# Antibody binder to the molybdopterin synthase sulfur carrier subunit: design notes

The surface covered by the binder was a greasy patch on the target's strands, edged by charged residues and by a loop with polar, glycine and methionine positions. The target was the molybdopterin synthase sulfur carrier subunit from a Thermoprotei archaeon, a small protein that delivers sulfur during molybdenum cofactor synthesis. The binder was an antibody Fv, with its heavy chain written HC and its light chain LC. Structures and outcomes alike were computed, with the predicted interface as the basis for judging each design; nothing here was measured.

Target sequence: MKVKVLLASVFREAAGRKELEEEVPEGFKLADLLHELASRFQGAFNKVLTPSGEVNEDVLLFLNGMSLKKADLELKEGDLIMITSEVVGSR

Starting design: VH: QVQLQQPGAELVKPGASVKMSCKASGYTSKFSVYTWVKQRPGQGLEWIGDIIPIFDYANYNEKFKSKATLTVDTSSSTAYMQLRSLTSEDSAVYYCARGPLKDYDDPTYYLYWGQGTSVTVSS VL: DIVLTQSPVSLAVSLGQRATISCRASESVVEVGITLMYWYQQKPGQAPKLLIYRASNLQSGIPARFSGSGSRTDFTLTIHPVEADDVATYYCQQDVKMPWTFGGGTKLEIK

A model of the two together, with the target as the first chain:
Amino acid sequence: MKVKVLLASVFREAAGRKELEEEVPEGFKLADLLHELASRFQGAFNKVLTPSGEVNEDVLLFLNGMSLKKADLELKEGDLIMITSEVVGSR
Amino acid sequence: QVQLQQPGAELVKPGASVKMSCKASGYTSKFSVYTWVKQRPGQGLEWIGDIIPIFDYANYNEKFKSKATLTVDTSSSTAYMQLRSLTSEDSAVYYCARGPLKDYDDPTYYLYWGQGTSVTVSS
Amino acid sequence: DIVLTQSPVSLAVSLGQRATISCRASESVVEVGITLMYWYQQKPGQAPKLLIYRASNLQSGIPARFSGSGSRTDFTLTIHPVEADDVATYYCQQDVKMPWTFGGGTKLEIK
Repeated sequence: MKVKVLLASVFREAAGRKELEEEVPEGFKLADLLHELASRFQGAFNKVLTPSGEVNEDVLLFLNGMSLKKADLELKEGDLIMITSEVVGSR
Repeated sequence: QVQLQQPGAELVKPGASVKMSCKASGYTSKFSVYTWVKQRPGQGLEWIGDIIPIFDYANYNEKFKSKATLTVDTSSSTAYMQLRSLTSEDSAVYYCARGPLKDYDDPTYYLYWGQGTSVTVSS
Repeated sequence: DIVLTQSPVSLAVSLGQRATISCRASESVVEVGITLMYWYQQKPGQAPKLLIYRASNLQSGIPARFSGSGSRTDFTLTIHPVEADDVATYYCQQDVKMPWTFGGGTKLEIK
């Protein structure tokens, strides 16, 4: 199944692109995708999840426009993931 | 307290393009989303698409993908919609609205609407 | 696309009585435990106005005589007691799956 990842701030810099199209297995979780992106791009992507699997407080993570504090959600065909830093002081 | 300012009317010729603005004033979040909605006279509401300023990314209803282009100027808090290849089917009121990105842990919600731009495509 | 079917298309209600407007979704509008269903009021010549968000939450500044209920696919907007100011068209809307869609509208009149 296919999902799209939008990147801003340090994540756009780390990936060298503002968006990615990712083909993932059925049943793949958002956390699995984030770990794969960290393995691929390194840098800021290594800091998206804490060791306990929660979204780092410096990171804003959205699934289909909904902000998340955990990434243990199963992905669906056509999901839109958005990742940026909280540099602008928003929650 | 947030106000969205839209031009009141646009009279345009068939085959032309029109670009309309939606300027936000008052306190606004940089993580808000501008949404565009079409309403033909006496008819219901139709989602055209939205644009997410922090990502400079637009989602479109497939029906409007070849008709509309959404942009945003974050420095002026203004969203724009351009409609191209205008026909009489494009004569409608076009609303912009601004609301939050969704929050899983906080269901607080708001939605501010502009008063709409009435586009008339002359025959 | 998620189709939202409103009923009735129009209704006339006496002042002080209850108006009930139904919205049925072709698919569940629940995502991550959150019901993404909204109700709008629109008066002639005006922009839509948000009444109810997330199925049952009353928007700030909206009178308590408006309420929303329902689950997964079946939703209801209730107005009780109906006042003269409530003459309008009412729309449901979902934002769980793109394209975001609206119901066809329900016109409320005073009998």

Residues are numbered sequentially along each chain as shown, not by an antibody scheme. In the starting model, HC Phe55 and Tyr57 in CDR-H2 covered the strand patch, including target Leu6, Leu7, Leu80 and Met82. CDR-H3 ran along the target loop from Asn64 to Lys69, while CDR-L1 reached Met66, Leu73 and Lys76. The starting design was the first template. Each design below was compared with the template of the moment, which changed only where stated.

## Designs in the order tried

1. HC I52N and Y57V were made together. On a quick pass, the pair seemed to hurt predicted binding badly, so the template stayed. Both positions are in CDR-H2. Ile52 had rested against target Met82, and Tyr57 had covered target Lys4, Leu6 and Leu80; neither replacement could be placed reliably in the model. The likely reason is lost greasy and aromatic surface, though the pair does not show which mutation mattered more.

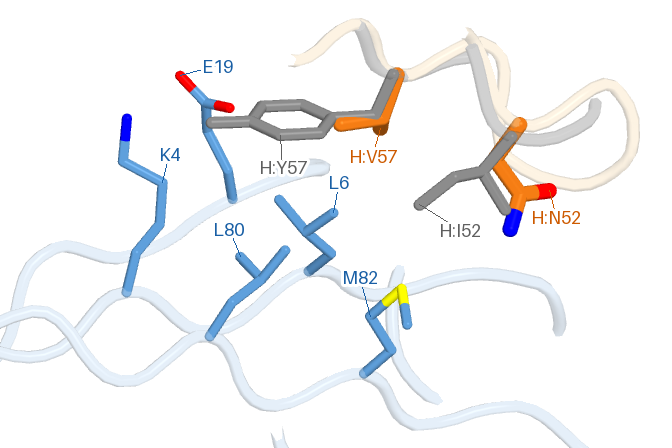
Close-up of HC I52N and Y57V laid onto the earlier design's pose, with the old side chains gray, the new ones orange, and target Lys4, Leu6, Glu19, Leu80 and Met82 blue. Each close-up shows one of several predicted models, with close polar atoms joined by dashes; the description keeps to bonds found in a majority of the models.

2. HC D105Y, set against the template, came out about equivalent in predicted binding, and the template was kept. Asp105, in CDR-H3, had formed a salt bridge with target Lys69 as well as touching it. Tyr105 gave up the salt bridge but still lay against the same lysine. Contact between the ring and the long lysine side chain may have made up for the lost charge pairing.

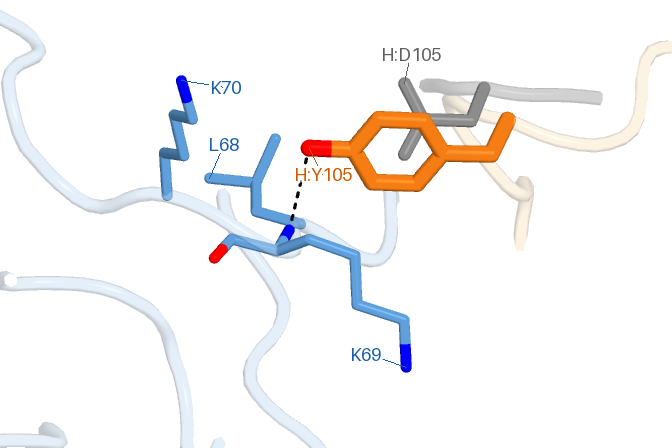
Close-up of HC D105Y with target Leu68, Lys69 and Lys70.

3. HC F55S and L101I were combined. The comment on this design was that it seemed to hurt predicted binding by a large margin, and the template did not change. Phe55, in CDR-H2, had spread over target Leu6, Leu7, Ala8, Met82, Ile83 and Thr84, while Leu101, in CDR-H3, had sat against target Phe62. Neither new side chain had a dependable position. Serine is too small and polar to replace a phenylalanine on such a greasy patch, which probably contributed, but the effect of L101I cannot be separated out.

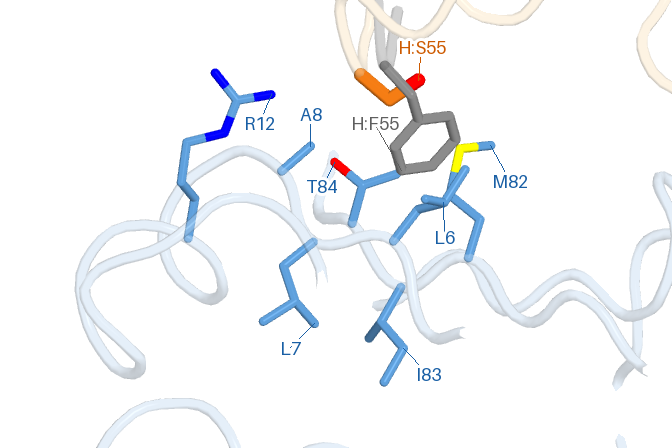
Close-up of HC F55S with target Leu6, Leu7, Ala8, Arg12, Met82, Ile83 and Thr84.

4. With HC Y104W, the binder was predicted to hold the target about as firmly as before, so the template remained in place. Tyr104, in CDR-H3, had covered target Met66 and shared a backbone-to-backbone hydrogen bond with target Ser67. Trp104 kept Met66, added target Leu68, and still made a hydrogen bond to Ser67 through its backbone. One large aromatic had replaced another, which plausibly explains the small difference.

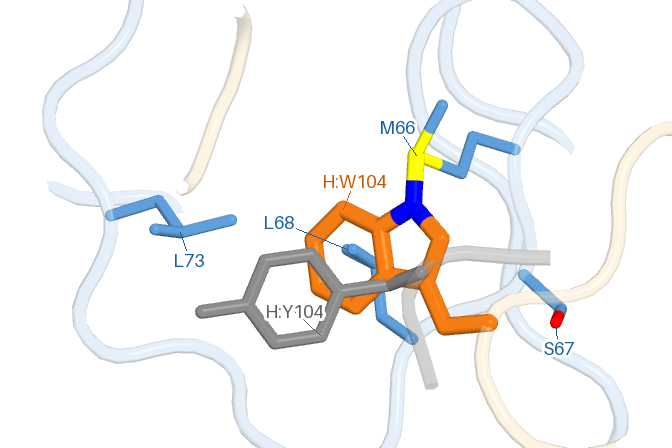
Close-up of HC Y104W with target Met66, Ser67, Leu68 and Leu73.

5. HC Y104P changed the same CDR-H3 position. A quick pass suggested that it helped predicted binding greatly, and this design became the new template. Pro104 still touched target Met66 but no longer had the tyrosine's backbone hydrogen bond with target Ser67. LC Glu31 and Val32, both in CDR-L1, now also reached Met66. A compact, nonpolar side chain may have let the two chains share that methionine better.

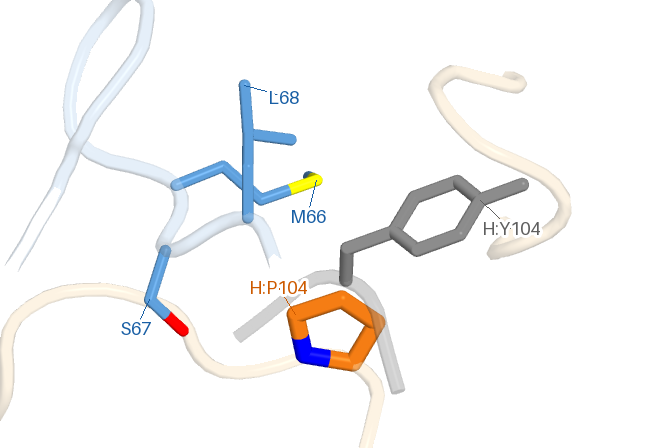
Close-up of HC Y104P with target Met66, Ser67 and Leu68.

6. HC D56Y, compared with the new template, was predicted to be worse, and it was not carried forward. Asp56, in CDR-H2, had only a glancing contact with target Lys18, and Tyr56 had no lasting contact with the target at all. Losing a negative charge beside a lysine is the simplest explanation, even though the original contact was light.

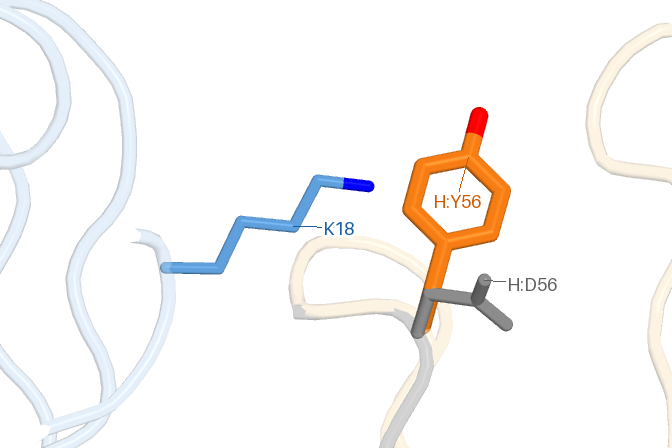
Close-up of HC D56Y with target Lys18.

7. LC L36T was the next mutation. The comment attached to it was that it seemed not to matter for predicted binding, and the template stayed as it was. Leu36, in CDR-L1, had lain against target Met66, whereas Thr36 only grazed it. HC Lys102 also lost a hydrogen bond from its backbone to target Ser67. These losses would suggest a weaker design, so the contacts do not explain the neutral result.

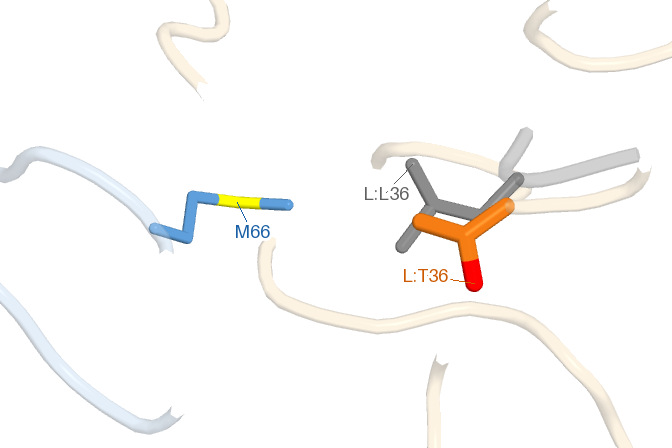
Close-up of LC L36T with target Met66.

8. With HC Y57E and K102N together, the binder was predicted to hold the target much less firmly, and the template was retained. Tyr57 had covered target Lys4, Leu6 and Leu80 from CDR-H2. Lys102, in CDR-H3, had lain against target Gly65 and Met66 and had backbone hydrogen bonds with Gly65 and Ser67. Neither replacement was placed with confidence. A charged glutamate suits target leucines poorly, which may be part of the cause, but the mutations were not tested apart.

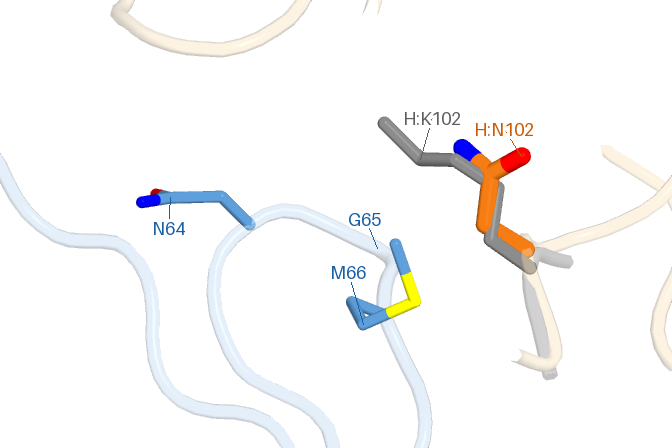
Close-up of HC K102N with target Asn64, Gly65 and Met66.

9. HC K102H and P104L were two CDR-H3 mutations in one design. On a quick pass they seemed to hurt predicted binding, and the template held. His102 kept its contacts with target Gly65 and Met66 and its shared backbone hydrogen bonds with Gly65 and Ser67. Leu104 touched Met66 and Ser67 and gained a backbone hydrogen bond to Ser67, and LC Glu31 formed a salt bridge with target Lys76. HC Leu101, however, lost its contact with Gly65. With so much preserved or gained, the contacts do not clearly account for the decline.

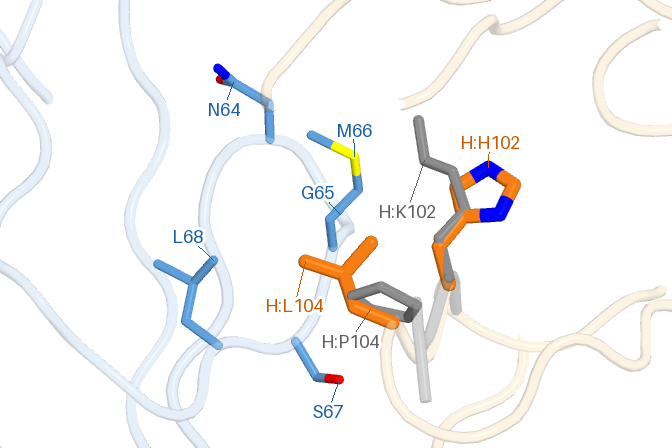
Close-up of HC K102H and P104L with target Asn64, Gly65, Met66, Ser67 and Leu68.

10. HC S32P and LC T35S, tested together against the template, were predicted to be about equivalent to it, and neither was adopted. Ser32 is in CDR-H1 and Thr35 in CDR-L1. Neither had a lasting target contact before or after the change, which fits the small effect. HC Lys30 did gain a salt bridge with target Glu86, but with no visible benefit.

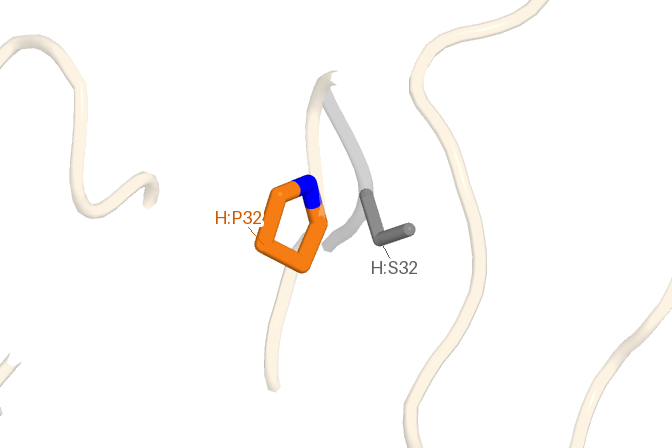
Close-up of HC S32P, with no target residue close enough to be drawn.

11. HC F55Q and Y57V altered two CDR-H2 positions at once. The comment on the pair was that it seemed to hurt predicted binding severely, so the template was unchanged. Phe55 had covered target Leu6, Leu7, Ala8, Met82, Ile83 and Thr84, with Tyr57 beside it on target Lys4, Leu6 and Leu80. The model gave neither Gln55 nor Val57 a trustworthy position. Removing two aromatic rings from a greasy surface probably cost the design, although their shares are unknown.

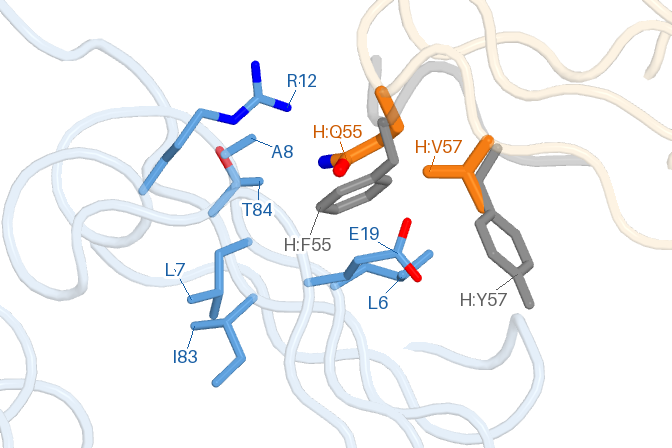
Close-up of HC F55Q and Y57V laid onto the earlier design's pose, with target Leu6, Leu7, Ala8, Arg12, Glu19, Ile83 and Thr84.

12. With HC L101T, the binder was predicted to hold the target far less firmly, and the template stayed. Leu101, in CDR-H3, had filled the space against target Phe62, Gly65 and Met82; Thr101 merely skimmed Gly65. New contacts from HC Phe31 to Phe62, and from LC Glu31 and Val32 to target Lys76 and Leu73, did not rescue it. Threonine is smaller and more polar than leucine, a likely handicap beside phenylalanine and methionine.

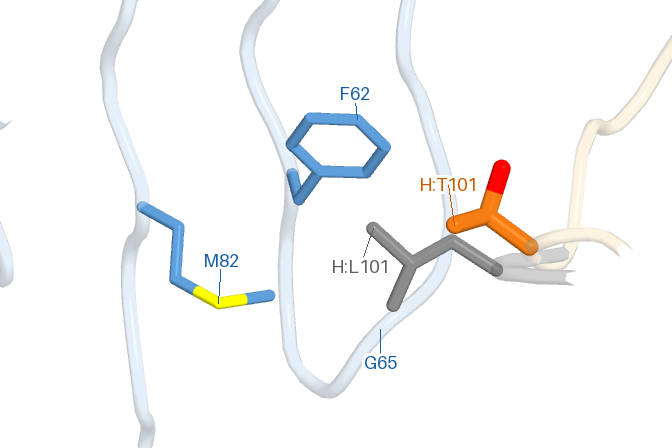
Close-up of HC L101T with target Phe62, Gly65 and Met82.

13. HC P104R returned to the CDR-H3 position facing target Met66. A quick pass suggested that it hurt predicted binding, and the template was kept. Arg104 still touched Met66, as Pro104 had, but LC Glu31 lost its own contact with that methionine. A long, charged side chain was probably a poorer match than compact proline for this shared nonpolar spot.

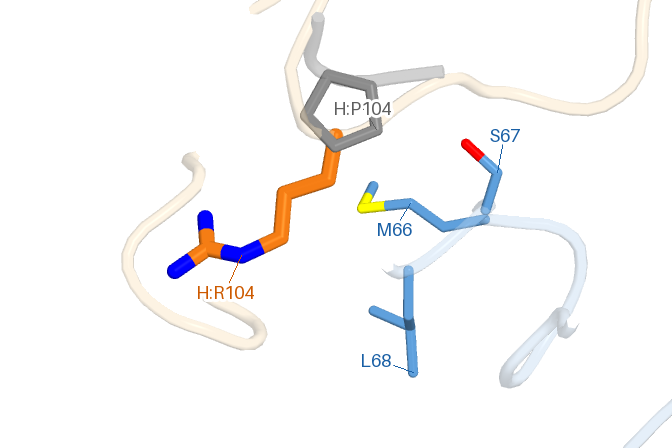
Close-up of HC P104R with target Met66, Ser67 and Leu68.

14. HC K102Y, judged against the template, was predicted to be far worse and was dropped. Tyr102 kept the shared backbone hydrogen bonds with target Gly65 and Ser67 and its contact with Met66, but lost contact with Gly65 and the additional backbone hydrogen bond to Ser67. Nearby, HC Asp103 lost its hydrogen bond to Ser67, and HC Pro104 moved from Met66 to Ser67. LC Glu31 gained a salt bridge with target Lys76. The bulky ring may have disturbed the rest of CDR-H3.

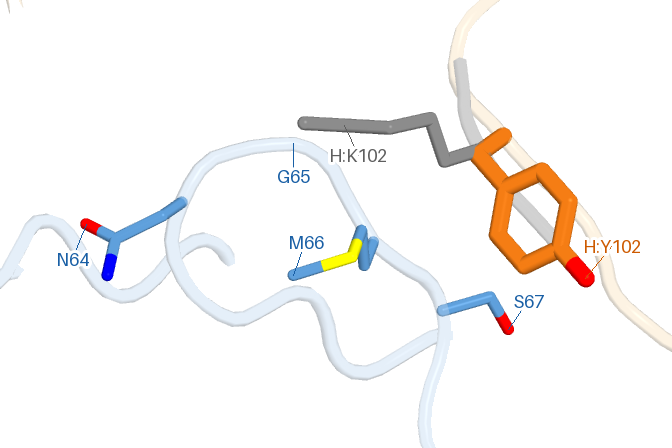
Close-up of HC K102Y with target Asn64, Gly65, Met66 and Ser67.

15. HC F31L and P100L were introduced together. The comment on this design was that it seemed to help predicted binding, and it became the new template. Phe31, in CDR-H1, had touched target Leu60; Leu31 reached both Leu60 and Phe62. Pro100, in CDR-H3, had no lasting contact, and Leu100 just brushed target Arg91. The backbones of HC Phe55 and Asp56 gained hydrogen bonds to target Arg12 and Lys18, and LC Glu31 paired with target Lys76, while HC Asp103 lost its hydrogen bond to Ser67. Leucine's nonpolar fit at position 31 may have helped, but the pair leaves the credit undivided.

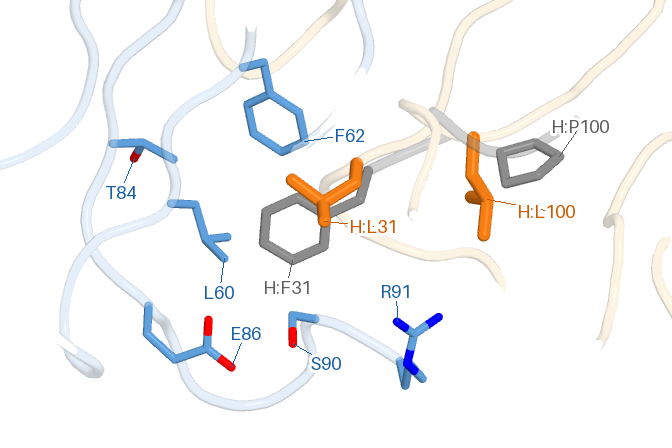
Close-up of HC F31L and P100L with target Leu60, Phe62, Thr84, Glu86, Ser90 and Arg91.

16. With HC F55R, the binder was predicted to hold the target much less firmly, and the template did not move. Phe55 had covered target Leu6, Leu7, Ala8, Met82, Ile83 and Thr84, and its backbone had bonded to target Arg12. Arg55 had no reliable placement. Here position 55 was changed alone, and a positive charge in place of an aromatic ring on this greasy patch is the likely problem.

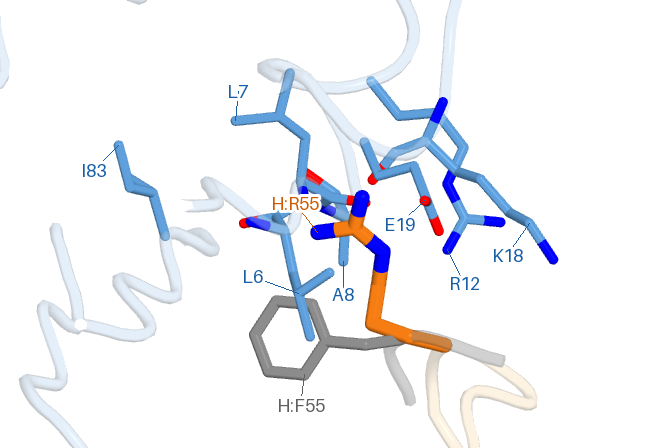
Close-up of HC F55R laid onto the earlier design's pose, with target Leu6, Leu7, Ala8, Arg12, Lys18, Glu19 and Ile83.

17. HC P104N put a polar side chain opposite target Met66. On a quick pass it seemed to hurt predicted binding greatly, and the template was retained. Asn104 made only faint contact with Met66 and Ser67. Other contacts went too: HC Leu31 to target Phe62, the backbone of HC Phe55 to target Arg12, and HC Leu101 to target Gly65. Asparagine's polarity probably suited the methionine badly.

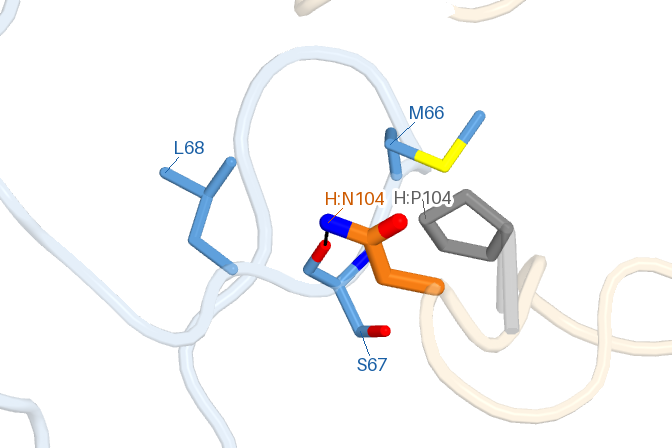
Close-up of HC P104N with target Met66, Ser67 and Leu68.

18. LC P99R, set against the template, was predicted to be better, and it was carried forward. Position 99, in CDR-L3, had no lasting target contact either as proline or as arginine. Nearby, LC Lys97 settled against target Asn64, and its side chain formed a hydrogen bond to the backbone of target Glu77. LC Glu31 also moved onto Asn64, giving up its salt bridge with target Lys76. Any benefit was therefore probably indirect, and the contacts do not show how Arg99 produced it.

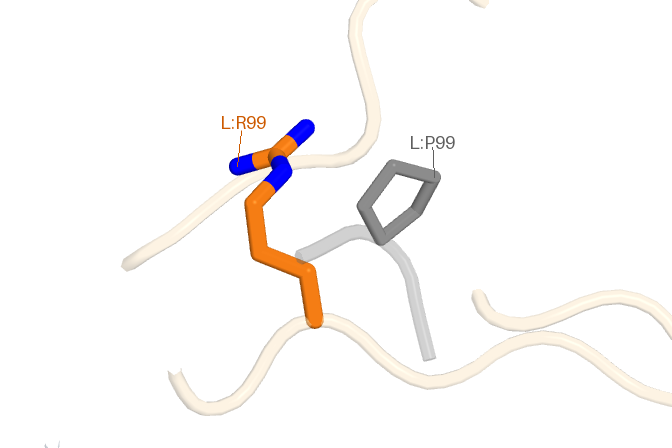
Close-up of LC P99R, with no target residue close enough to be drawn.

## The best design

The last template was the best design overall, predicted to be far better than the starting one. It carried HC F31L, P100L and Y104P, together with LC P99R.

Final design: VH: QVQLQQPGAELVKPGASVKMSCKASGYTSKLSVYTWVKQRPGQGLEWIGDIIPIFDYANYNEKFKSKATLTVDTSSSTAYMQLRSLTSEDSAVYYCARGLLKDPDDPTYYLYWGQGTSVTVSS VL: DIVLTQSPVSLAVSLGQRATISCRASESVVEVGITLMYWYQQKPGQAPKLLIYRASNLQSGIPARFSGSGSRTDFTLTIHPVEADDVATYYCQQDVKMRWTFGGGTKLEIK

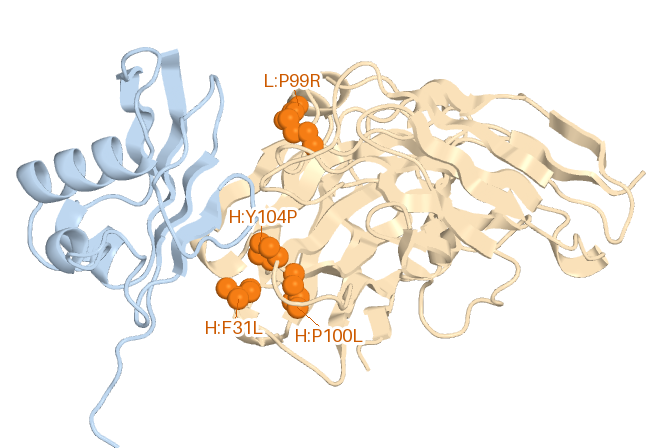
The whole final complex, with the target pale blue, the binder pale orange, and the side chains that differ from the start shown as orange spheres.

## What this target wants from a binder

The predictions favored keeping a greasy core on the target's strands. HC Phe55 was its clearest anchor in CDR-H2: arginine alone was far worse there, and serine and glutamine failed in paired designs. HC Leu101 needed to stay large and nonpolar against target Phe62 and Met82, since threonine alone was far worse. Tyr57 and Ile52 are best kept as well, with less certainty, because they were changed only in pairs. Leucine at HC position 31 reached target Leu60 and Phe62, but its benefit was never separated from that of P100L.

Opposite target Met66, HC position 104 favored compact proline. Tyrosine and tryptophan were about equal to each other and well behind it, while arginine and asparagine both lost ground; leucine was tried only alongside K102H. HC Lys102 is best left alone, as tyrosine there was far worse even with much of the backbone bonding intact.

At the charged edge, an acidic residue at HC position 56 suited target Lys18. The salt bridge from HC Asp105 to target Lys69 looked replaceable, since tyrosine did about as well. LC Leu36 also tolerated threonine. LC P99R was a reminder that a residue without target contact can still improve a prediction, for reasons the model may not reveal. The main things to avoid were polar or charged side chains on the strand patch and bulky or polar ones opposite Met66.